Editing a nanobody against the co-chaperonin GroES

The starting design is a nanobody that sets its three binding loops, CDR1 to CDR3, against several strands of GroES and the loops beside them. All structures and outcomes here are model-based predictions, and none has been tested experimentally.

The GroES sequence is MSFKPLHDRIAIKPIENEEKTKGGIIIPDTAKEKPMQGEIVAVGNGVLNKNGEIYPLELKVGDKVLYGKWAGTEIEIKGEKLIVMKESDVFGIIN

The starting nanobody is DVQLQASGGGSVQAGGSLRLSCVASQNIDTFFLMGWYRQVPGSQRERVALITIAGIDYAGSVEGRFTISRDNAKNSIYLQMNNLKPEDSAVYYCRALNSGDYWGQGTQVTVSS

Co-folded model of the target and the binder:
């Protein structure tokens, strides 16, 4: 099964997060959802601007990213979970 | 556990060609992503050419010169490298990604001017 995200959408393979520091430091208030990590495995071609030109995504295949736990929609490809979301739903790129 | 065996590296003059091969120990249709990265000493590994679930992805520096392909019957991918330049000199690594993240040992490509 293949999958090509449309427009400004991306597909992310979730990565397990490290949970806390070695020193047992109190994790900040969890009233907000912890950000999730993932690797981008597919990107859309971009969005069409008003001049008819494709404005490509800044995100690229292979980028490691942070995103919200509830962002996007889970799909199953080749028996494994991926998450599809818009580029704007990603918090940032991790290096 | 998946094993990846890369081969086909060597030395060529600028303008020459090489063909890399990577053989996986399992069916390659199970991966989201499989392809080639390269690394020059002192730098991070960089993307070269990938077969992804959305199609083939090339780095701009190699597009038009390199062609990635696969042969599912042989559990293999290939990188045809044409019009090689000295800046293409690197260790080339095969990678395959699904729930696991697998890397080959690498094969040296050296392009002399």
């Amino acid at each position: 099964m293949s999958f090509k995200p449309l427009h400004d959408r991306i597909a992310i393979k979730p990565i397990e997060n490290e949970e806390k520091t070695k020193g047992g430091i109190i994790i900040p208030d969890t009233a907000k959802e912890k950000p999730m990590q993932g690797e981008i495995v597919a990107v859309g071609n971009g969005v069409l601007n008003k001049n008819g030109e494709i404005y490509p995504l800044e995100l690229k295949v292979g980028d490691k990213v942070l995103y919200g736990k509830w962002a996007g929609t889970e799909i199953e490809i080749k028996g494994e979970k991926l998450i599809v979301m818009k580029e704007s739903d990603v918090f940032g790129i991790i290096n | 556990d998946v094993q990846l065996q890369a081969s086909g590296g060597g030395s060529v003059q600028a303008g020459g060609s090489l063909r890399l091969s990577c053989v996986a120990s399992q069916n390659i249709d199970t991966f989201f992503l499989m392809g080639w990265y390269r690394q020059v000493p002192g730098s991070q590994r960089e993307r070269v050419a990938l077969i992804t679930i959305a199609g083939i992805d090339y780095a701009g520096s190699v597009e038009g010169r390199f062609t990635i392909s696969r042969d599912n019957a042989k559990n293999s991918i290939y990188l045809q490298m044409n019009n090689l330049k000295p800046e293409d000199s690197a260790v080339y690594y095969c990678r395959a990604l699904n729930s696991g993240d697998y890397w080959g040992q690498g094969t040296q490509v050296t392009v002399s001017s």

Numbering runs sequentially along each chain, without an antibody scheme. In CDR1, Phe32 lies against the target's Lys13, Ile77, Lys78, Glu80 and Leu82. In CDR2, Ile53 rests on the target's Phe3 and Ala42. In CDR3, Arg95 forms a salt bridge with the target's Glu39. Throughout, edited residues are the binder's, and the partners they touch are the target's.

The first design makes the edit Ala54Leu in CDR2, where alanine touches Lys4. Put simply, the edit is predicted to make this binder stick much more tightly, and it becomes the running best. The pose shifts, and leucine settles against Phe3, Val41, Ala42, Ile77 and Leu82, while the binder's Thr52 gains a hydrogen bond to the Val41 backbone. The larger side chain probably buries a hydrophobic patch that alanine is too short to cover.

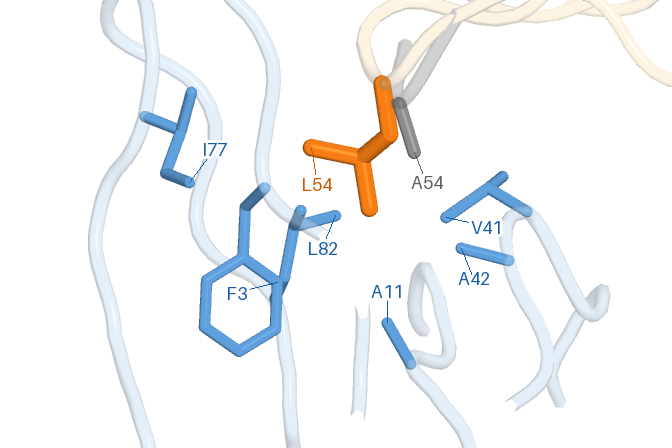
Ala54Leu near the target's Phe3, Val41 and Ile77, with the old binder laid onto the new pose, the old side chain gray, the new one orange and target residues blue. Each close-up shows one of several predicted models, with close polar atoms joined by dashes; a bond that most other predictions lack is treated as absent in the text.

Next, Thr52Ala changes the threonine that now touches Val41 and bonds to its backbone. This probably impairs binding severely. The model cannot place the variant reliably. Alanine has no hydroxyl and less bulk, so losing the hydrogen bond and the close fit is a likely cause.

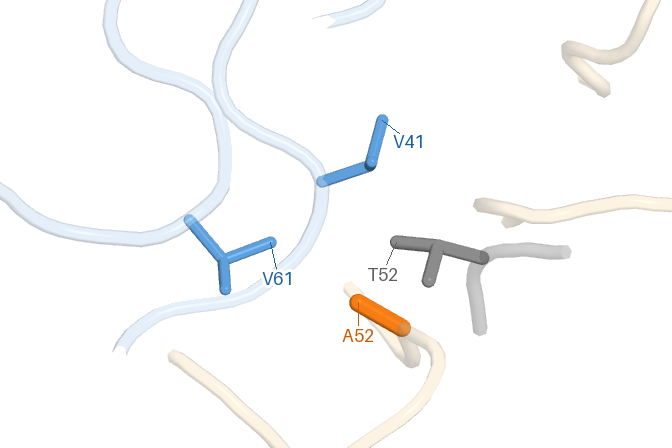
Thr52Ala beside the target's Val41 and Val61.

Phe32Tyr and Leu54Val come together. Phe32 now touches Lys13, Glu39 and Val41, and Leu54 covers the hydrophobic patch. For this variant, the predicted affinity declines. Of those partners, tyrosine keeps only Lys13. Valine gains a backbone hydrogen bond with Phe3 but loses Ala42 and Leu82. It may be too short for the patch, although either edit could be responsible.

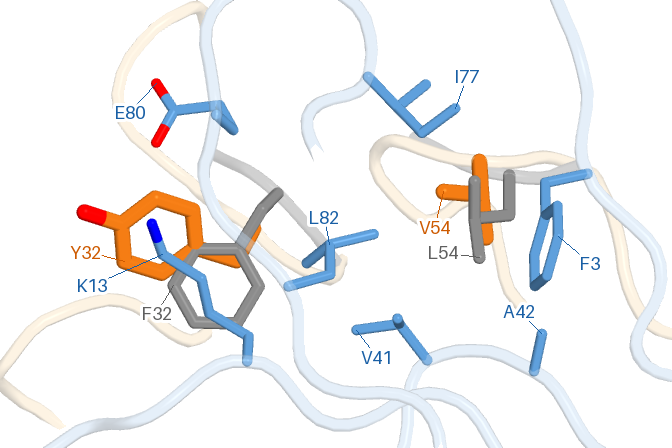
Phe32Tyr and Leu54Val with the target's Phe3, Lys13, Val41 and Leu82.

Another design pairs Phe32Lys with Leu33Gln. Phe32 lies on Lys13, Glu39 and Val41, while Leu33 only grazes Glu39, Ile40, Val61 and Gly62. With these edits, the binder is expected to bind far less readily. No dependable pose emerges. Both edits make a hydrophobic side chain polar, and lysine may also be repelled by Lys13, but their effects cannot be separated.

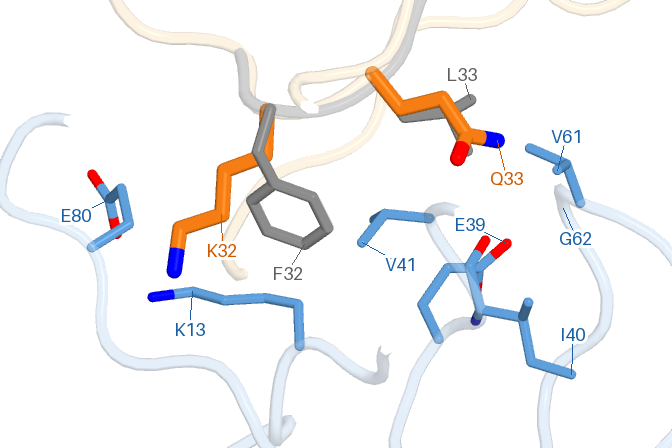
Phe32Lys and Leu33Gln overlaid on the earlier pose, near the target's Lys13, Glu39 and Val61.

Asp101Ile replaces a CDR3 aspartate that forms a salt bridge with Lys64. The prediction classes this edit as strongly affinity-reducing. Isoleucine still touches Lys64 but cannot pair with its charge, which suggests that the salt bridge matters more than contact alone.

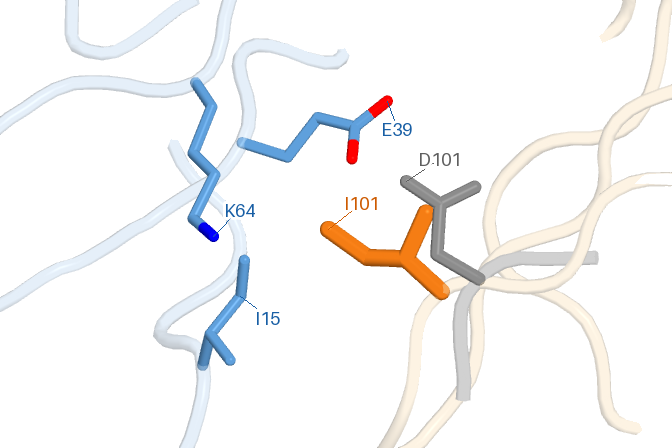
Asp101Ile beside the target's Glu39 and Lys64.

Leu50Trp enlarges a CDR2 residue that rests on Val61. Put simply, the binder is predicted to stick far less tightly. Its position on the target becomes uncertain, so there are no new contacts to read. The broad tryptophan ring may not fit where leucine does.

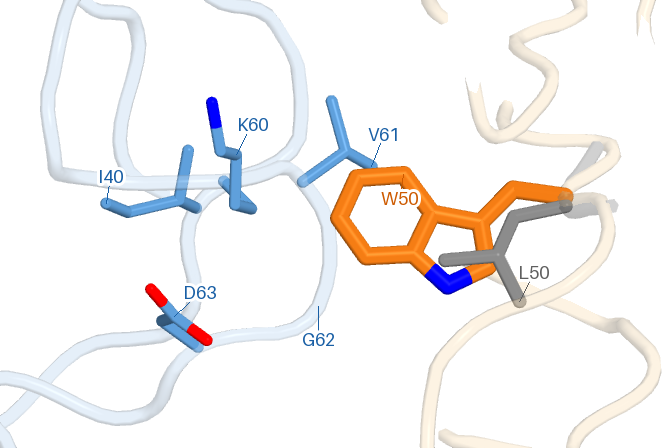
Leu50Trp overlaid on the earlier pose, near the target's Lys60, Val61 and Gly62.

The following design combines Phe32Leu, at the contact with Lys13, Glu39 and Val41, and Leu50Asn, at the contact with Val61. The pair probably impairs binding greatly. Again the model finds no trustworthy placement. Polar asparagine is a poor partner for valine, though the lost aromatic ring may also contribute.

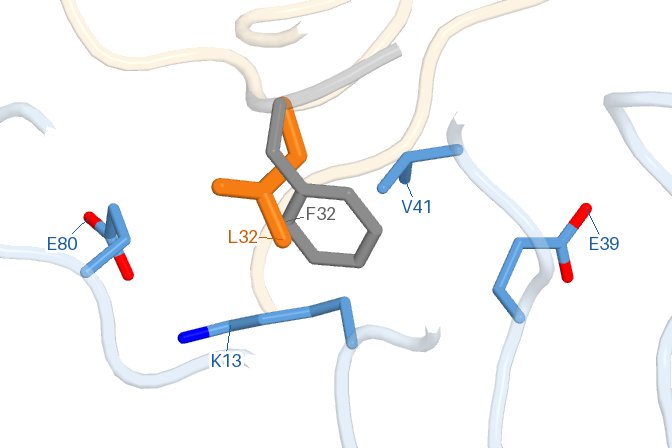
Phe32Leu overlaid on the earlier pose, near the target's Lys13, Glu39 and Val41.

Leu50Phe and Leu54His alter the leucines on Val61 and on the hydrophobic patch. For this variant, the computed affinity falls steeply. The binding arrangement is left unresolved. Phenylalanine may crowd Val61, and histidine may be too polar for the patch; either could account for the result.

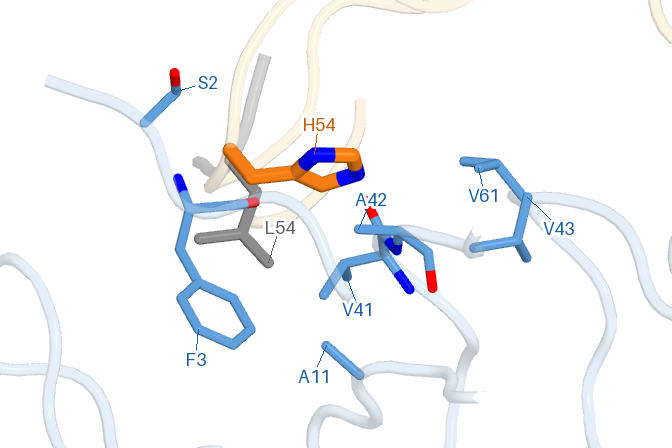
Leu54His overlaid on the earlier pose, near the target's Phe3, Val41 and Ala42.

Leu33Phe and Leu97Phe put rings where Leu33 brushes the surface around Val61 and Leu97 touches Glu39. So edited, the binder is expected to bind about as before, and the running best stays. The pose shifts: Phe33 meets Glu39, Val41, Val61 and Gly62, and Phe97 meets Lys13, Glu39 and Val41. However, the binder's Thr52 loses its hold on Val41, so gains and losses plausibly cancel.

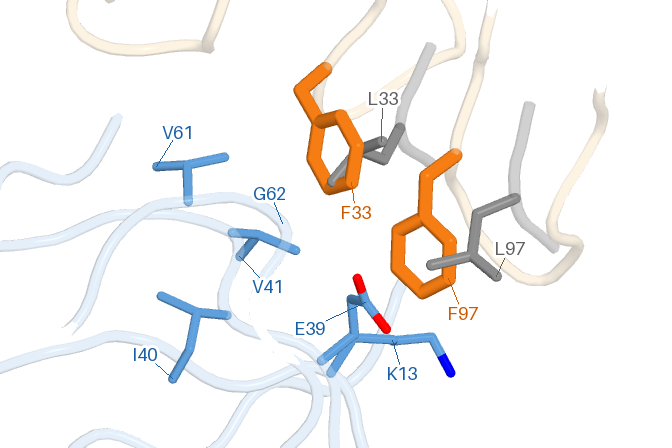
Leu33Phe and Leu97Phe with the target's Lys13, Glu39, Val41 and Val61.

Arg95Lys changes a CDR3 arginine that forms a salt bridge with Glu39 and a hydrogen bond to the Gly62 backbone, close to the like charge of Lys64. The edit is predicted to be affinity-enhancing, and it joins Ala54Leu in the running best. Lysine keeps both bonds and no longer sits close to Lys64, which likely eases repulsion. The binder's Phe32 also trades Val41 for Glu80, and its Leu97 gains Lys13.

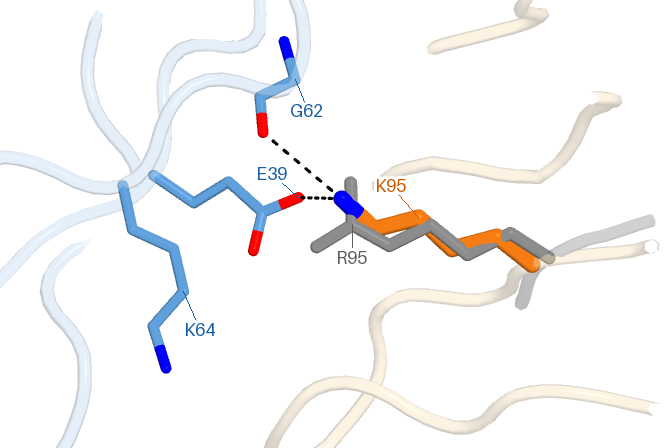
Arg95Lys with the target's Glu39, Gly62 and Lys64.

Leu54Val now appears with Leu97Lys. Leu54 covers the hydrophobic patch, and Leu97 touches Lys13 and Glu39. Put simply, this binder is predicted to stick less tightly. Valine again loses Ala42 and Leu82. Lys97 forms a salt bridge with Glu39 but comes near Lys64, and the binder's Lys95 loses its bond to Gly62. Poorer coverage and crowded positive charges may both contribute.

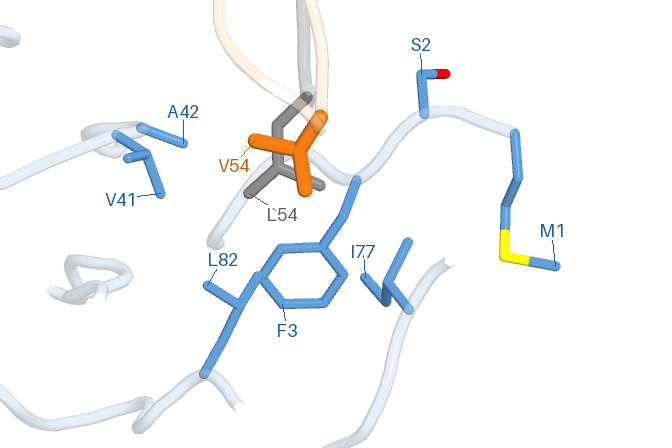
Leu54Val with the target's Phe3, Val41, Ala42 and Leu82.

Phe32Leu is then made alone, replacing a ring that lies against Lys13 and Glu80. It probably impairs binding. Leucine keeps both partners, though the binder's Leu97 loses Lys13. The contacts explain little, but a flat ring may cover these long side chains better.

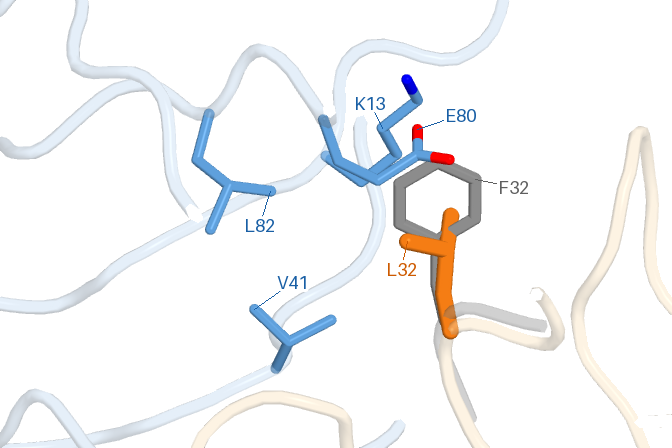
Phe32Leu beside the target's Lys13 and Glu80.

Leu54Met and Asp57Tyr change the residue on the hydrophobic patch and an aspartate touching Val61. For this variant, the modelled affinity declines sharply. Tyrosine stays on Val61, but methionine retains only Ala42, and the binder's Lys95 loses its bond to Gly62. Uncovering the patch is a plausible cause, though neither edit is tested alone.

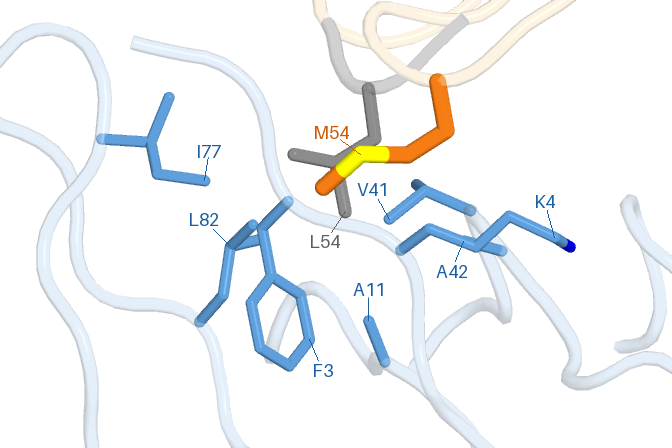
Leu54Met with the target's Phe3, Ala42, Ile77 and Leu82.

Phe32Arg brings a positive charge to the position touching Lys13 and Glu80. The binder is now expected to bind much less readily. Arginine keeps both contacts and forms a salt bridge with Glu80, but also lies near the charge of Lys13. Repulsion and the loss of the ring seem to outweigh the new pairing.

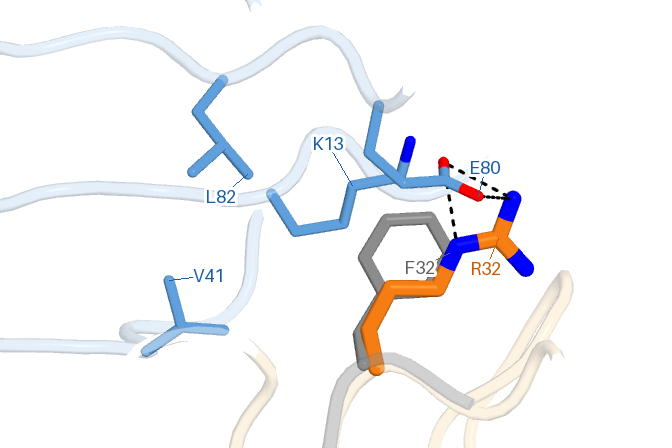
Phe32Arg beside the target's Lys13 and Glu80.

Phe32Tyr returns, now with Ile53Met. Phe32 touches Lys13 and Glu80, and Ile53 touches Leu82. The prediction classes the pair as affinity-enhancing, and both edits enter the running best. Tyrosine keeps the ring's contacts and adds a hydrogen bond to Glu80. Methionine reaches Ile77 and Glu80 as well as Leu82, and its backbone bonds to Lys78. Either could help. Tyrosine made no such bond in the earlier design with Leu54Val, so its value may depend on its surroundings.

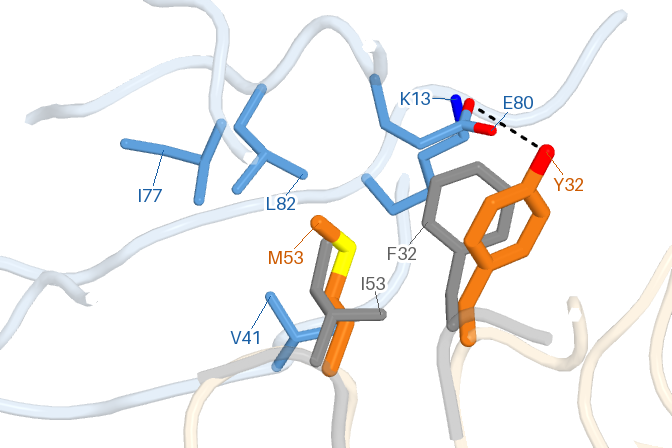
Phe32Tyr and Ile53Met with the target's Lys13, Ile77, Glu80 and Leu82.

Thr52Asn and Leu54Phe change the threonine bonded to Val41 and the leucine on the patch. Put simply, the pair is predicted to make the binder stick far less tightly. Asparagine keeps the hydrogen bond but no longer nestles against Val41. Phenylalanine retains all of leucine's partners, yet the binder's Met53 loses Glu80 and Leu82, and its Lys95 loses Gly62. The bulkier pair may push neighbouring residues out of place.

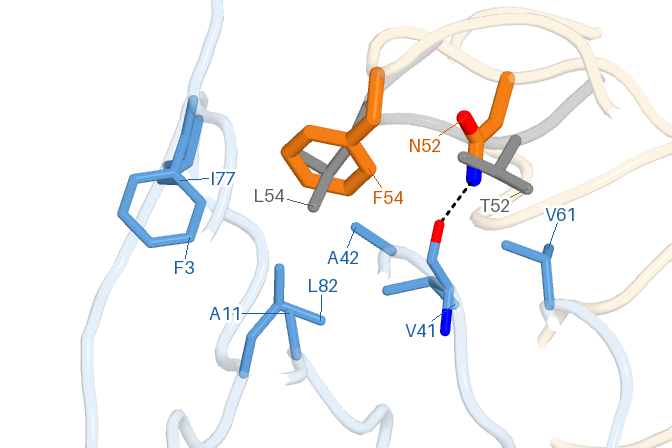
Thr52Asn and Leu54Phe with the target's Phe3, Val41 and Leu82.

Leu33Asp and Leu97Val replace the leucine that skims Glu39, Ile40, Val61 and Gly62 and the one that rests on Glu39. Together they probably impair binding severely. The model gives no reliable pose. Aspartate could be repelled by Glu39, and valine may be too short to reach it.

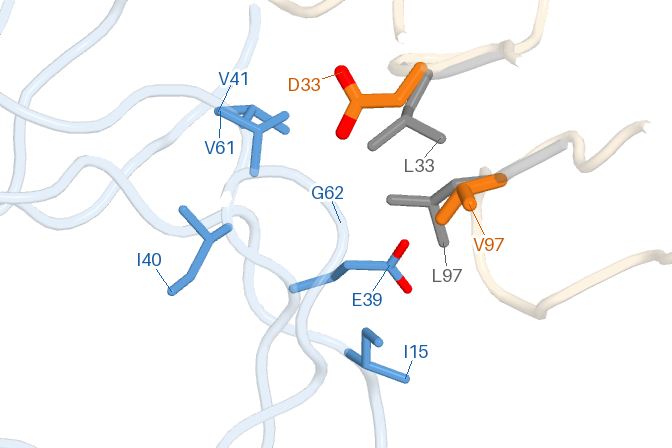
Leu33Asp and Leu97Val overlaid on the earlier pose, near the target's Glu39, Val41 and Val61.

The best design overall carries Phe32Tyr, Ile53Met, Ala54Leu and Arg95Lys. It is predicted to bind far better than the start, and its interface is modelled with confidence.

Its sequence is DVQLQASGGGSVQAGGSLRLSCVASQNIDTFYLMGWYRQVPGSQRERVALITMLGIDYAGSVEGRFTISRDNAKNSIYLQMNNLKPEDSAVYYCKALNSGDYWGQGTQVTVSS

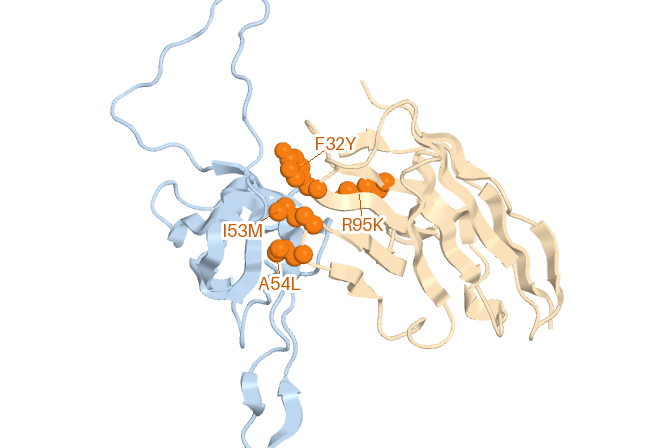
The final complex, with the target pale blue, the binder pale orange and the side chains that differ from the start as orange spheres.

On this target, the predictions favor a closely fitted hydrophobic centre in CDR2. Leucine at binder position 54 covers the target's Phe3, Val41, Ala42, Ile77 and Leu82; alanine does much worse, and designs with valine, methionine, histidine or phenylalanine all fall short, though each has a second edit. Threonine at 52 offers Val41 both a backbone hydrogen bond and a snug contact. Leucine at 50 suits Val61, where designs with rings or asparagine fare badly.

Around that centre, the predictions favor an aromatic ring at binder position 32 against the target's Lys13 and Glu80, best as tyrosine together with methionine at 53. They also favor lysine at 95 for Glu39 and Gly62, aspartate at 101 for Lys64, and leucine or phenylalanine at 33 and 97. They argue against polar residues at the hydrophobic contacts, extra positive charge near the target's Lys13 or Lys64, and any added contact that costs the interactions already holding the loops in place.